Student: What are we starting from, and how does it sit? I have an antibody Fv and its target, an XRE-family helix-turn-helix domain from a Prosthecobacter DNA-binding transcriptional regulator.

Target: MENPSQIDPRERAIVLALKAERERQGISAAQLAREIKISRNTIPNLERNEARPTLWVLLKICDGLKINLKELM

Starting design: VH: QVQLVQSGAEVKKPGSSVKVSCKASGYSLSRAIISWVRQAPGQGLEWMGRIIPVLDEINYAQKFQGRVTITADKSTSTAYMELSSLRSEDTAVYYCARARIAHLYNIRLGYWGQGTTVTVSS VL: QSVLTQPPSASGTPGQRVTISCSGSSSNIGSNYVNWYQQLPGTAPKLLIYDNSNRPRGVPDRFSGSKSGTSASLAISGLQSEDEADYYCAAWDSSLNAGVFGGGIKLTVL

Predicted starting complex, target first:
């Protein structure tokens, strides 16, 4: 296994909090990706922990969900 | 508008267990860290442990390791703390308190429950 | 004993300045933010100072916090009778992977 101490647990927690908010709003990962004009695989890959988020992507997702990133911080 | 409402007072016999609930409103548990802090009569605050519900990750203070179980139910927005093998020294007020995910390594507890008195006596 | 050390009591008279200390180690105060809690009798603790020196909304500016090395201080200027309470410092301890509190200090006014 890779050294997990190199990845701050808050990164994963933020992605999962965004997933929970997306689900609360009833919007699919594919629909959200279309609305914010990112690849249809981006959100599913983040949510499955198959990719690490960039700040840019987190901000785009927050825009699509109509929330402020500081609400997670 | 963030509120943490705890279950009512309990009287327990030595050797039994207690499970205290902490219901959150006005804030999603998916964005919270819930800590448990107790205070015996005339004593100071004692950190027991915490849960990060969205990760289902838990830290316990070494003193309570093996006797305390902290859980959360996101569907009911409720966190729980269960303390087993109760002794008279476990008589205390038990508080839940909330931090934000950003405060993972920070004991910045902005919201506290009202406390739950647990009395252990025969 | 508590991981963070506070004197058990302090006192002052109205109008005076009182400084309350909290001593820790490199694994807690030395590496991590210190927060202060005020507890009035029969009530839950209240966040008084966060991240070493910041006041939450509603906390008077006569309360101030500071940190130097592995020690932290809470100062109360213009002491008032309602400041009579218990005060706790708290920090994350990276070695214990746990939160830690000071033992608390009872502040008596007059």
């Amino acid at each position: 296994m890779e050294n997990p101490s190199q990845i701050d647990p808050r990164e994963r927690a933020i992605v999962l909090a965004l997933k929970a908010e997306r689900e609360r709003q009833g919007i699919s990962a594919a629909q959200l990706a279309r609305e914010i004009k990112i690849s249809r695989n981006t959100i599913p890959n983040l949510e499955r922990n198959e990719a690490r988020p960039t700040l840019w992507v987190l901000l785009k997702i927050c825009d699509g969900l109509k929330i402020n990133l500081k609400e997670l911080m | 508008q963030v509120q943490l409402v705890q279950s009512g007072a309990e009287v327990k016999k030595p050797g039994s267990s207690v499970k205290v609930s902490c219901k959150a409103s006005g804030y999603s548990l998916s964005r919270a860290i819930i800590s448990w802090v107790r205070q015996a009569p005339g004593q100071g605050l004692e950190w027991m442990g915490r849960i990060i519900p969205v990760l289902d990750e838990i830290n316990y203070a070494q003193k309570f390791q093996g006797r305390v179980t902290i859980t959360a139910d996101k569907s009911t927005s409720t966190a729980y703390m269960e303390l087993s093998s109760l002794r008279s020294e476990d008589t205390a007020v038990y508080y839940c308190a909330r931090a934000r995910i950003a405060h993972l390594y920070n004991i910045r507890l902005g919201y506290w429950g009202q406390g739950t008195t647990v009395t252990v006596s025969s | 004993q508590s991981v963070l050390t506070q004197p058990p009591s302090a006192s002052g008279t109205p109008g005076q300045r009182v400084t309350i200390s909290c001593s820790g180690s490199s694994s807690n105060i030395g590496s991590n933010y210190v927060n202060w809690y005020q507890q009035l009798p029969g009530t839950a603790p209240k966040l008084l100072i966060y991240d070493n020196s910041n006041r939450p909304r509603g906390v008077p500016d006569r309360f101030s916090g500071s940190k130097s090395g592995t020690s932290a201080s809470l100062a109360i200027s213009g002491l008032q009778s309602e400041d009579e309470a218990d005060y706790y410092c708290a920090a994350w301890d990276s070695s214990l992977n746990a939160g830690v509190f000071g033992g608390g200090i009872k502040l008596t006014v007059l």

Tutor: Every structure and binding effect here is computed rather than measured, so read each as a prediction. HC and LC mark the binder's heavy and light chains, numbered sequentially along each chain.

The modelled interface rests on HC loops rather than LC ones. In CDR-H1, HC R31 forms salt bridges with target E21 and E71 and touches target L72. In CDR-H2, HC V54 and L55 cover a helical patch of target R12, A13 and L16. In CDR-H3, HC I101 and L104 lie against target P9, R10 and A13, while HC R100 and A102 reach target M73 at the end of the chain.

Student: How does binding shift, if at all, with HC A102Q?

Tutor: It is predicted to shift downward. HC A102 rests against target M73, and its backbone hydrogen-bonds to target R10. The glutamine variant has no reliable pose, so I can only infer that a longer, polar side chain fits poorly here. The starting design remains the parent, meaning the best so far, on which each swap is made.

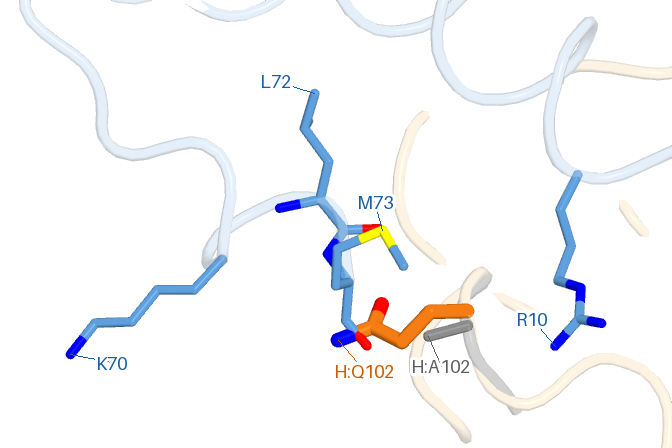
HC A102Q laid onto the parent's pose, with the old side chain gray, the new one orange, and target R10, K70, L72 and M73 blue. These views use one predicted model apiece and draw its polar contacts as dashes; only those that persist from model to model count as bonds in the text.

Student: What would you expect from HC R100H?

Tutor: Expect weaker binding, likely. HC R100 lies against target M73, whereas the histidine variant cannot be placed with confidence. Histidine is shorter, stiffer and mostly uncharged, so it may lack the reach this position needs. Arginine stays.

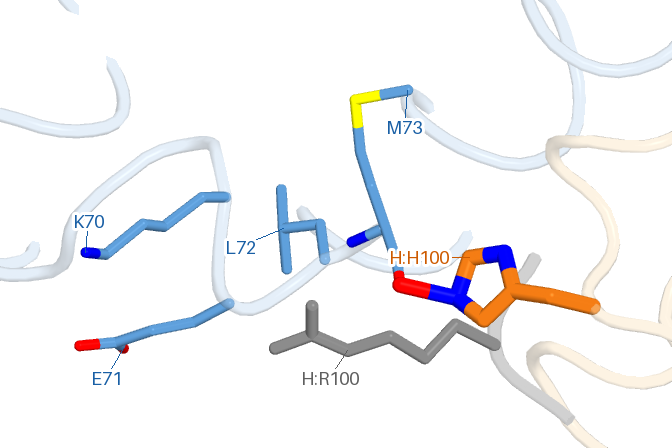
HC R100H beside target K70, E71, L72 and M73.

Student: After HC I101D, how well does the binder bind?

Tutor: Less well than before, by prediction. HC I101 presses against target R10 and A13. Aspartate might seem a natural partner for that arginine, but no trustworthy pose emerges. Burying a charge where a hydrophobic group sat means stripping away its water, a plausible cost here. The swap is dropped.

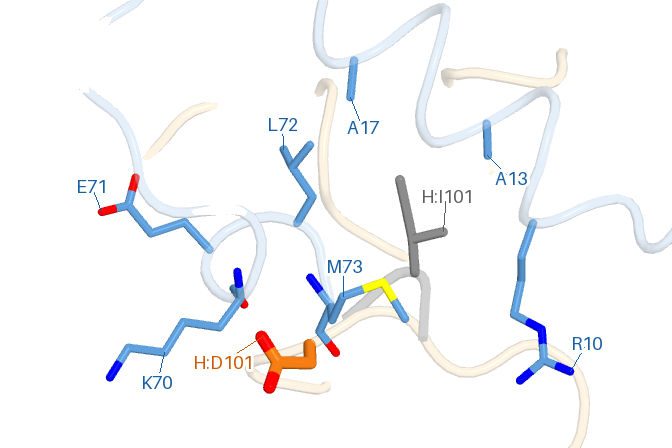
HC I101D laid onto the parent's pose, near target R10, A13, A17 and L72.

Student: What is the expected affinity change for HC R100K?

Tutor: None to speak of in the prediction. Lysine keeps the contact with target M73, adds target L72 and hydrogen-bonds to the backbone of target K70. Nearby, HC I101 gains target L72, HC Y105 gains target P9, and HC A102 trades its backbone bond to target R10 for one to target L72. The extra contacts bring no clear gain, and one long, positive side chain seems to stand in for another. The parent is unchanged.

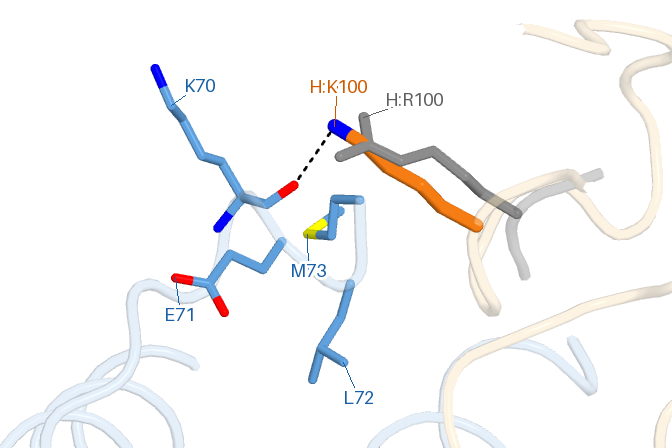
HC R100K with target K70, E71, L72 and M73.

Student: Does HC L104N give the target a stronger partner than the parent?

Tutor: No, a weaker one is predicted. HC L104 covers target P9 and R10, where a proline ring and an arginine stem offer nonpolar surface. The variant's placement is uncertain, but a small polar amide probably suits that surface less well. Leucine stays.

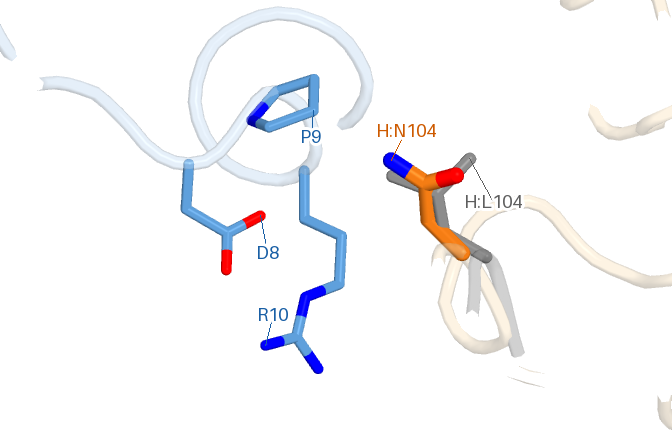
HC L104N near target D8, P9 and R10.

Student: Does binding shift with HC S30I?

Tutor: Predicted binding shifts downward. HC S30 only grazes target A17 and A20, and the isoleucine variant has no dependable pose. A bulky, branched group may crowd the helix, though such faint contacts cannot establish that. We keep serine.

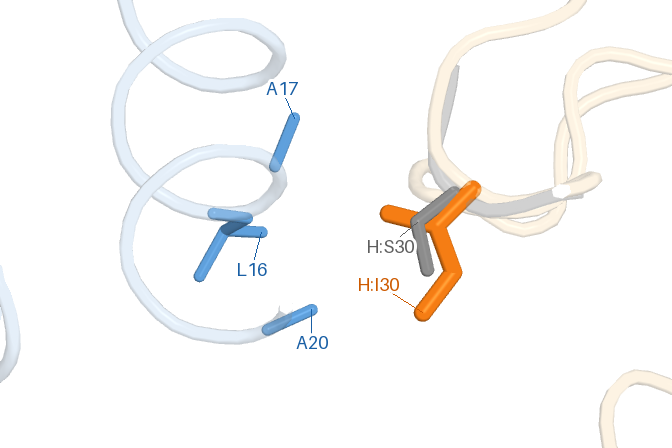
HC S30I facing target L16, A17 and A20.

Student: What would you expect if HC V54A were applied?

Tutor: Expect weaker binding, probably. HC V54 nestles against target A13 and L16, both nonpolar. Where the alanine variant sits is unclear, but removing two methyl groups plausibly leaves this patch underfilled. Valine stays.

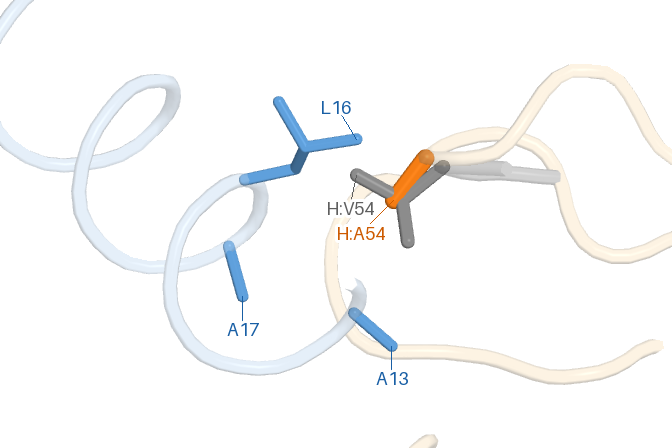
HC V54A beside target A13, L16 and A17.

Student: How well does it bind after HC H103Q?

Tutor: Better than before, in the prediction. HC H103 hardly reaches target M73, while glutamine lies against it and hydrogen-bonds to its backbone. The neighbours adjust too: HC I101 gains target L72, and HC A102 gains target I14 and a backbone-to-backbone bond with target L72. HC A102 loses its bond to target R10, and HC R31 its salt bridge to target E21.

The benefit may come from the whole loop settling against the target's end, so I would not credit one bond. This variant becomes the parent.

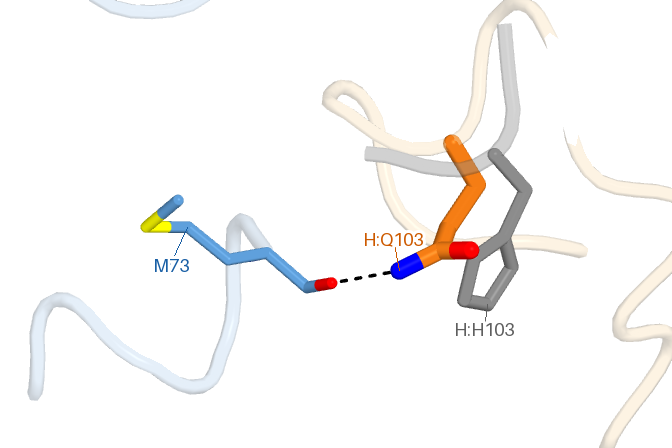
HC H103Q next to target M73.

Student: What affinity change is expected for HC Q103Y?

Tutor: A predicted decrease. Tyrosine loses the hydrogen bond and merely brushes target M73. HC A102 gives up target I14 and its bond to target L72, returning to target R10. HC R31 regains target E21 and HC L55 picks up target P9, without making up the difference. This resembles the histidine arrangement, suggesting that a ring here keeps the loop from settling. Glutamine stays.

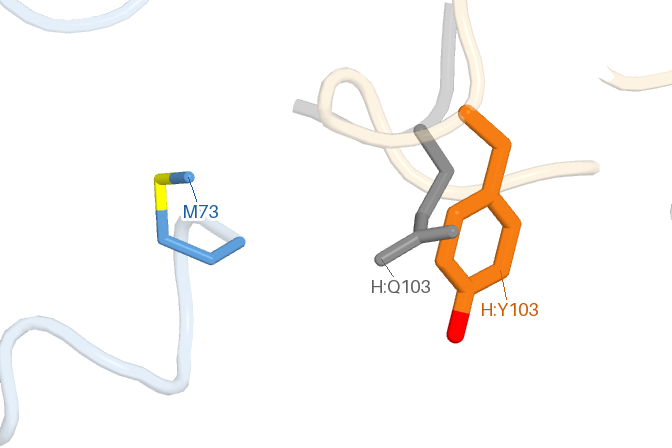
HC Q103Y next to target M73.

Student: Does HC I101V make a stronger partner than the parent?

Tutor: Yes, a far stronger one, as modelled. Like isoleucine, valine touches target A13 and L72, although this position's backbone bond to target L72 disappears. Elsewhere, HC R31 recovers its salt bridge with target E21 and gains target I67. Losing one carbon may let the surfaces fit more comfortably while keeping the site hydrophobic, but the contacts only partly explain so large a gain. The swap is carried forward.

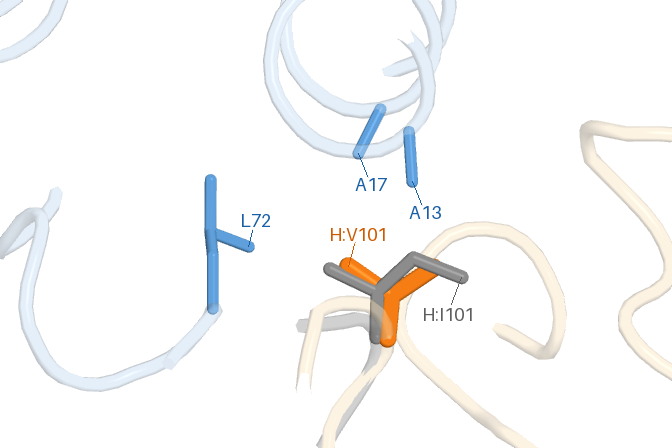
HC I101V among target A13, A17 and L72.

Student: How does binding shift, if at all, with HC L104I?

Tutor: It shifts upward in the prediction. Both side chains lie on target P9 and R10, so the contacts don't explain the gain. Isoleucine has the same size and hydrophobic character but branches nearer the backbone, which may match this surface better. It joins the parent.

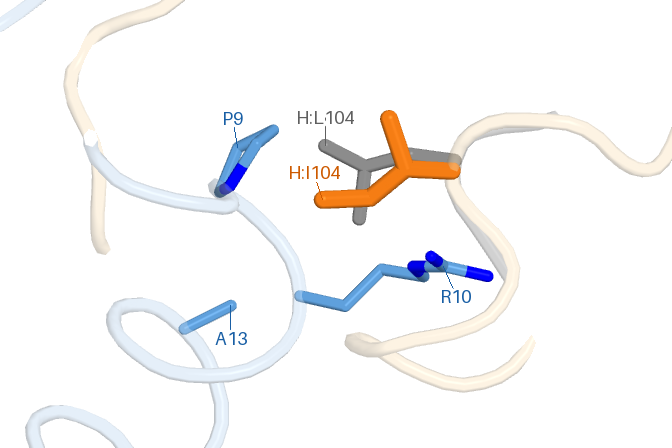
HC L104I beside target P9, R10 and A13.

Student: What would you expect from HC Y105I?

Tutor: Expect weaker binding, likely. In this parent, HC Y105 leans on target P9 and R10. Isoleucine loses the proline and only skims the arginine. A broad aromatic ring can lie against both kinds of side chain, and isoleucine probably lacks the reach and the flat face. Tyrosine stays.

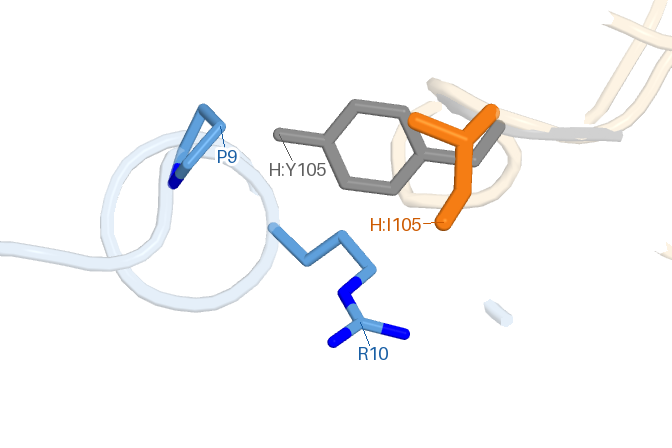
HC Y105I with target P9 and R10.

Student: After HC R100H on the current parent, how well does it bind?

Tutor: Far less well, by prediction. HC R100 now hydrogen-bonds to the backbone of target K70 and runs along target E71, L72 and M73. Histidine touches the same three residues but bonds to the backbone of target E71 instead. That modest change hardly accounts for the drop. Since lysine is tolerated earlier and histidine loses on two parents, length or positive charge probably matters. We keep arginine.

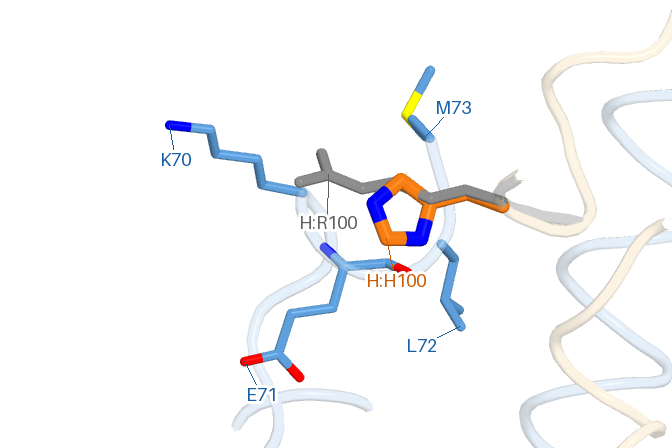
HC R100H alongside target K70, E71, L72 and M73.

Student: What is the expected affinity change for HC R31L?

Tutor: Essentially none is predicted. Leucine gives up the salt bridges to target E21 and E71 and the contact with target I67, keeps target L72 and adds target A17. Meanwhile HC R100 forms its own salt bridge with target E71. That pairing and the new nonpolar contact may offset the losses. The parent keeps arginine.

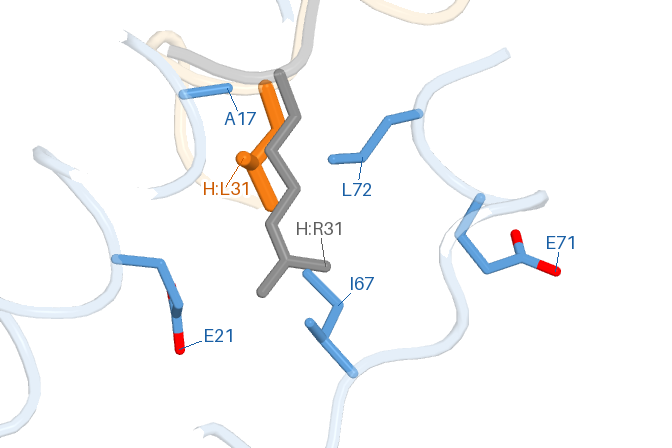
HC R31L among target A17, E21, I67, E71 and L72.

Student: Does HC S30A give the target a stronger partner?

Tutor: No, an equivalent one is predicted. Alanine grazes target A17 and A20 just as serine does, so the hydroxyl seems dispensable. Taken with the isoleucine trial, this suggests that small size is what counts. Serine stays.

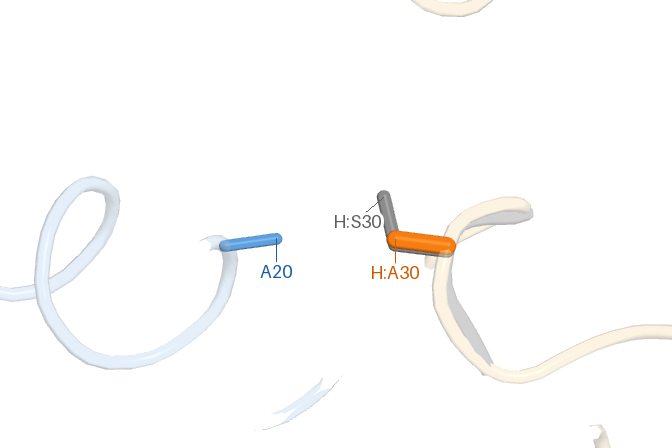
HC S30A near target A20.

Student: How does binding respond to HC V54M?

Tutor: It is predicted to shift sharply downward. Valine touches both target A13 and L16, while methionine keeps only the leucine. With alanine also losing, the site seems to want a compact, branched shape, and a long, flexible chain may be unable to tuck against the helix. The parent stands.

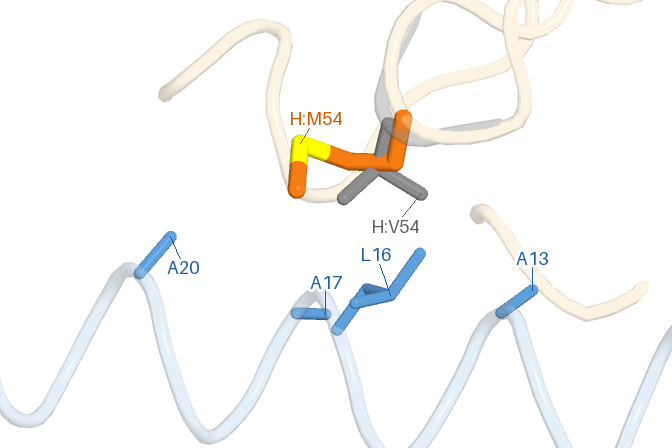
HC V54M facing target A13, L16, A17 and A20.

Student: What would you expect with HC Q103L?

Tutor: Expect roughly unchanged binding. Leucine loses the hydrogen bond to target M73 and scarcely touches that residue, so the bond appears inessential in this parent. What leucine and glutamine share, unlike histidine and tyrosine, is a medium-sized side chain with no ring, which may matter more. Glutamine stays.

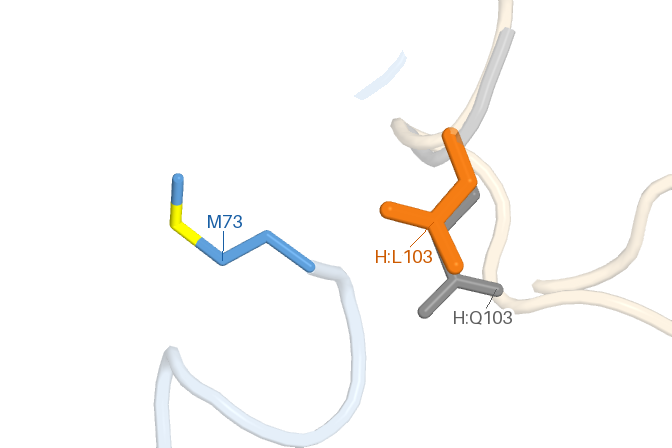
HC Q103L next to target M73.

Student: Which design comes out best overall?

Tutor: The one carrying HC H103Q, I101V and L104I. It is predicted to bind far better than the start, and its interface is modelled with confidence.

Final design: VH: QVQLVQSGAEVKKPGSSVKVSCKASGYSLSRAIISWVRQAPGQGLEWMGRIIPVLDEINYAQKFQGRVTITADKSTSTAYMELSSLRSEDTAVYYCARARVAQIYNIRLGYWGQGTTVTVSS VL: QSVLTQPPSASGTPGQRVTISCSGSSSNIGSNYVNWYQQLPGTAPKLLIYDNSNRPRGVPDRFSGSKSGTSASLAISGLQSEDEADYYCAAWDSSLNAGVFGGGIKLTVL

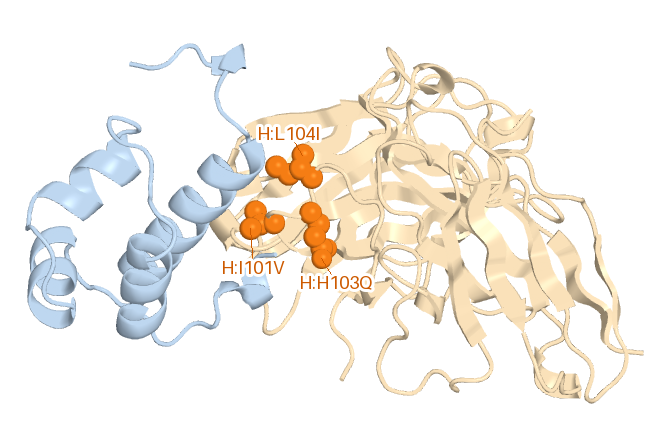
The whole final complex, with the target pale blue, the binder pale orange and the side chains that differ from the start as orange spheres.

Student: So what does this target want from a binder?

Tutor: The predictions favor closely sized nonpolar groups along the helix: valine at HC 54 against target A13 and L16, and isoleucine at HC 104 with tyrosine at HC 105 over target P9 and R10. HC L55 also covers target R12 and A13, though no trial varies it.

At the target's end, they favor a long, positive side chain at HC 100, valine at HC 101 against target L72, and a small alanine at HC 102, whose backbone bonds to that same leucine. HC 103 can be glutamine or leucine. HC 31 accepts arginine or leucine, so its salt bridges look replaceable, and HC 30 does best staying small.

They argue against histidine at HC 100, aspartate at HC 101, rings at HC 103, asparagine at HC 104 and isoleucine at HC 105. Added bulk at HC 30 or 102 also fares poorly, as does shortening or lengthening HC 54. Even among hydrophobic side chains, predicted binding to this target depends closely on size and branching.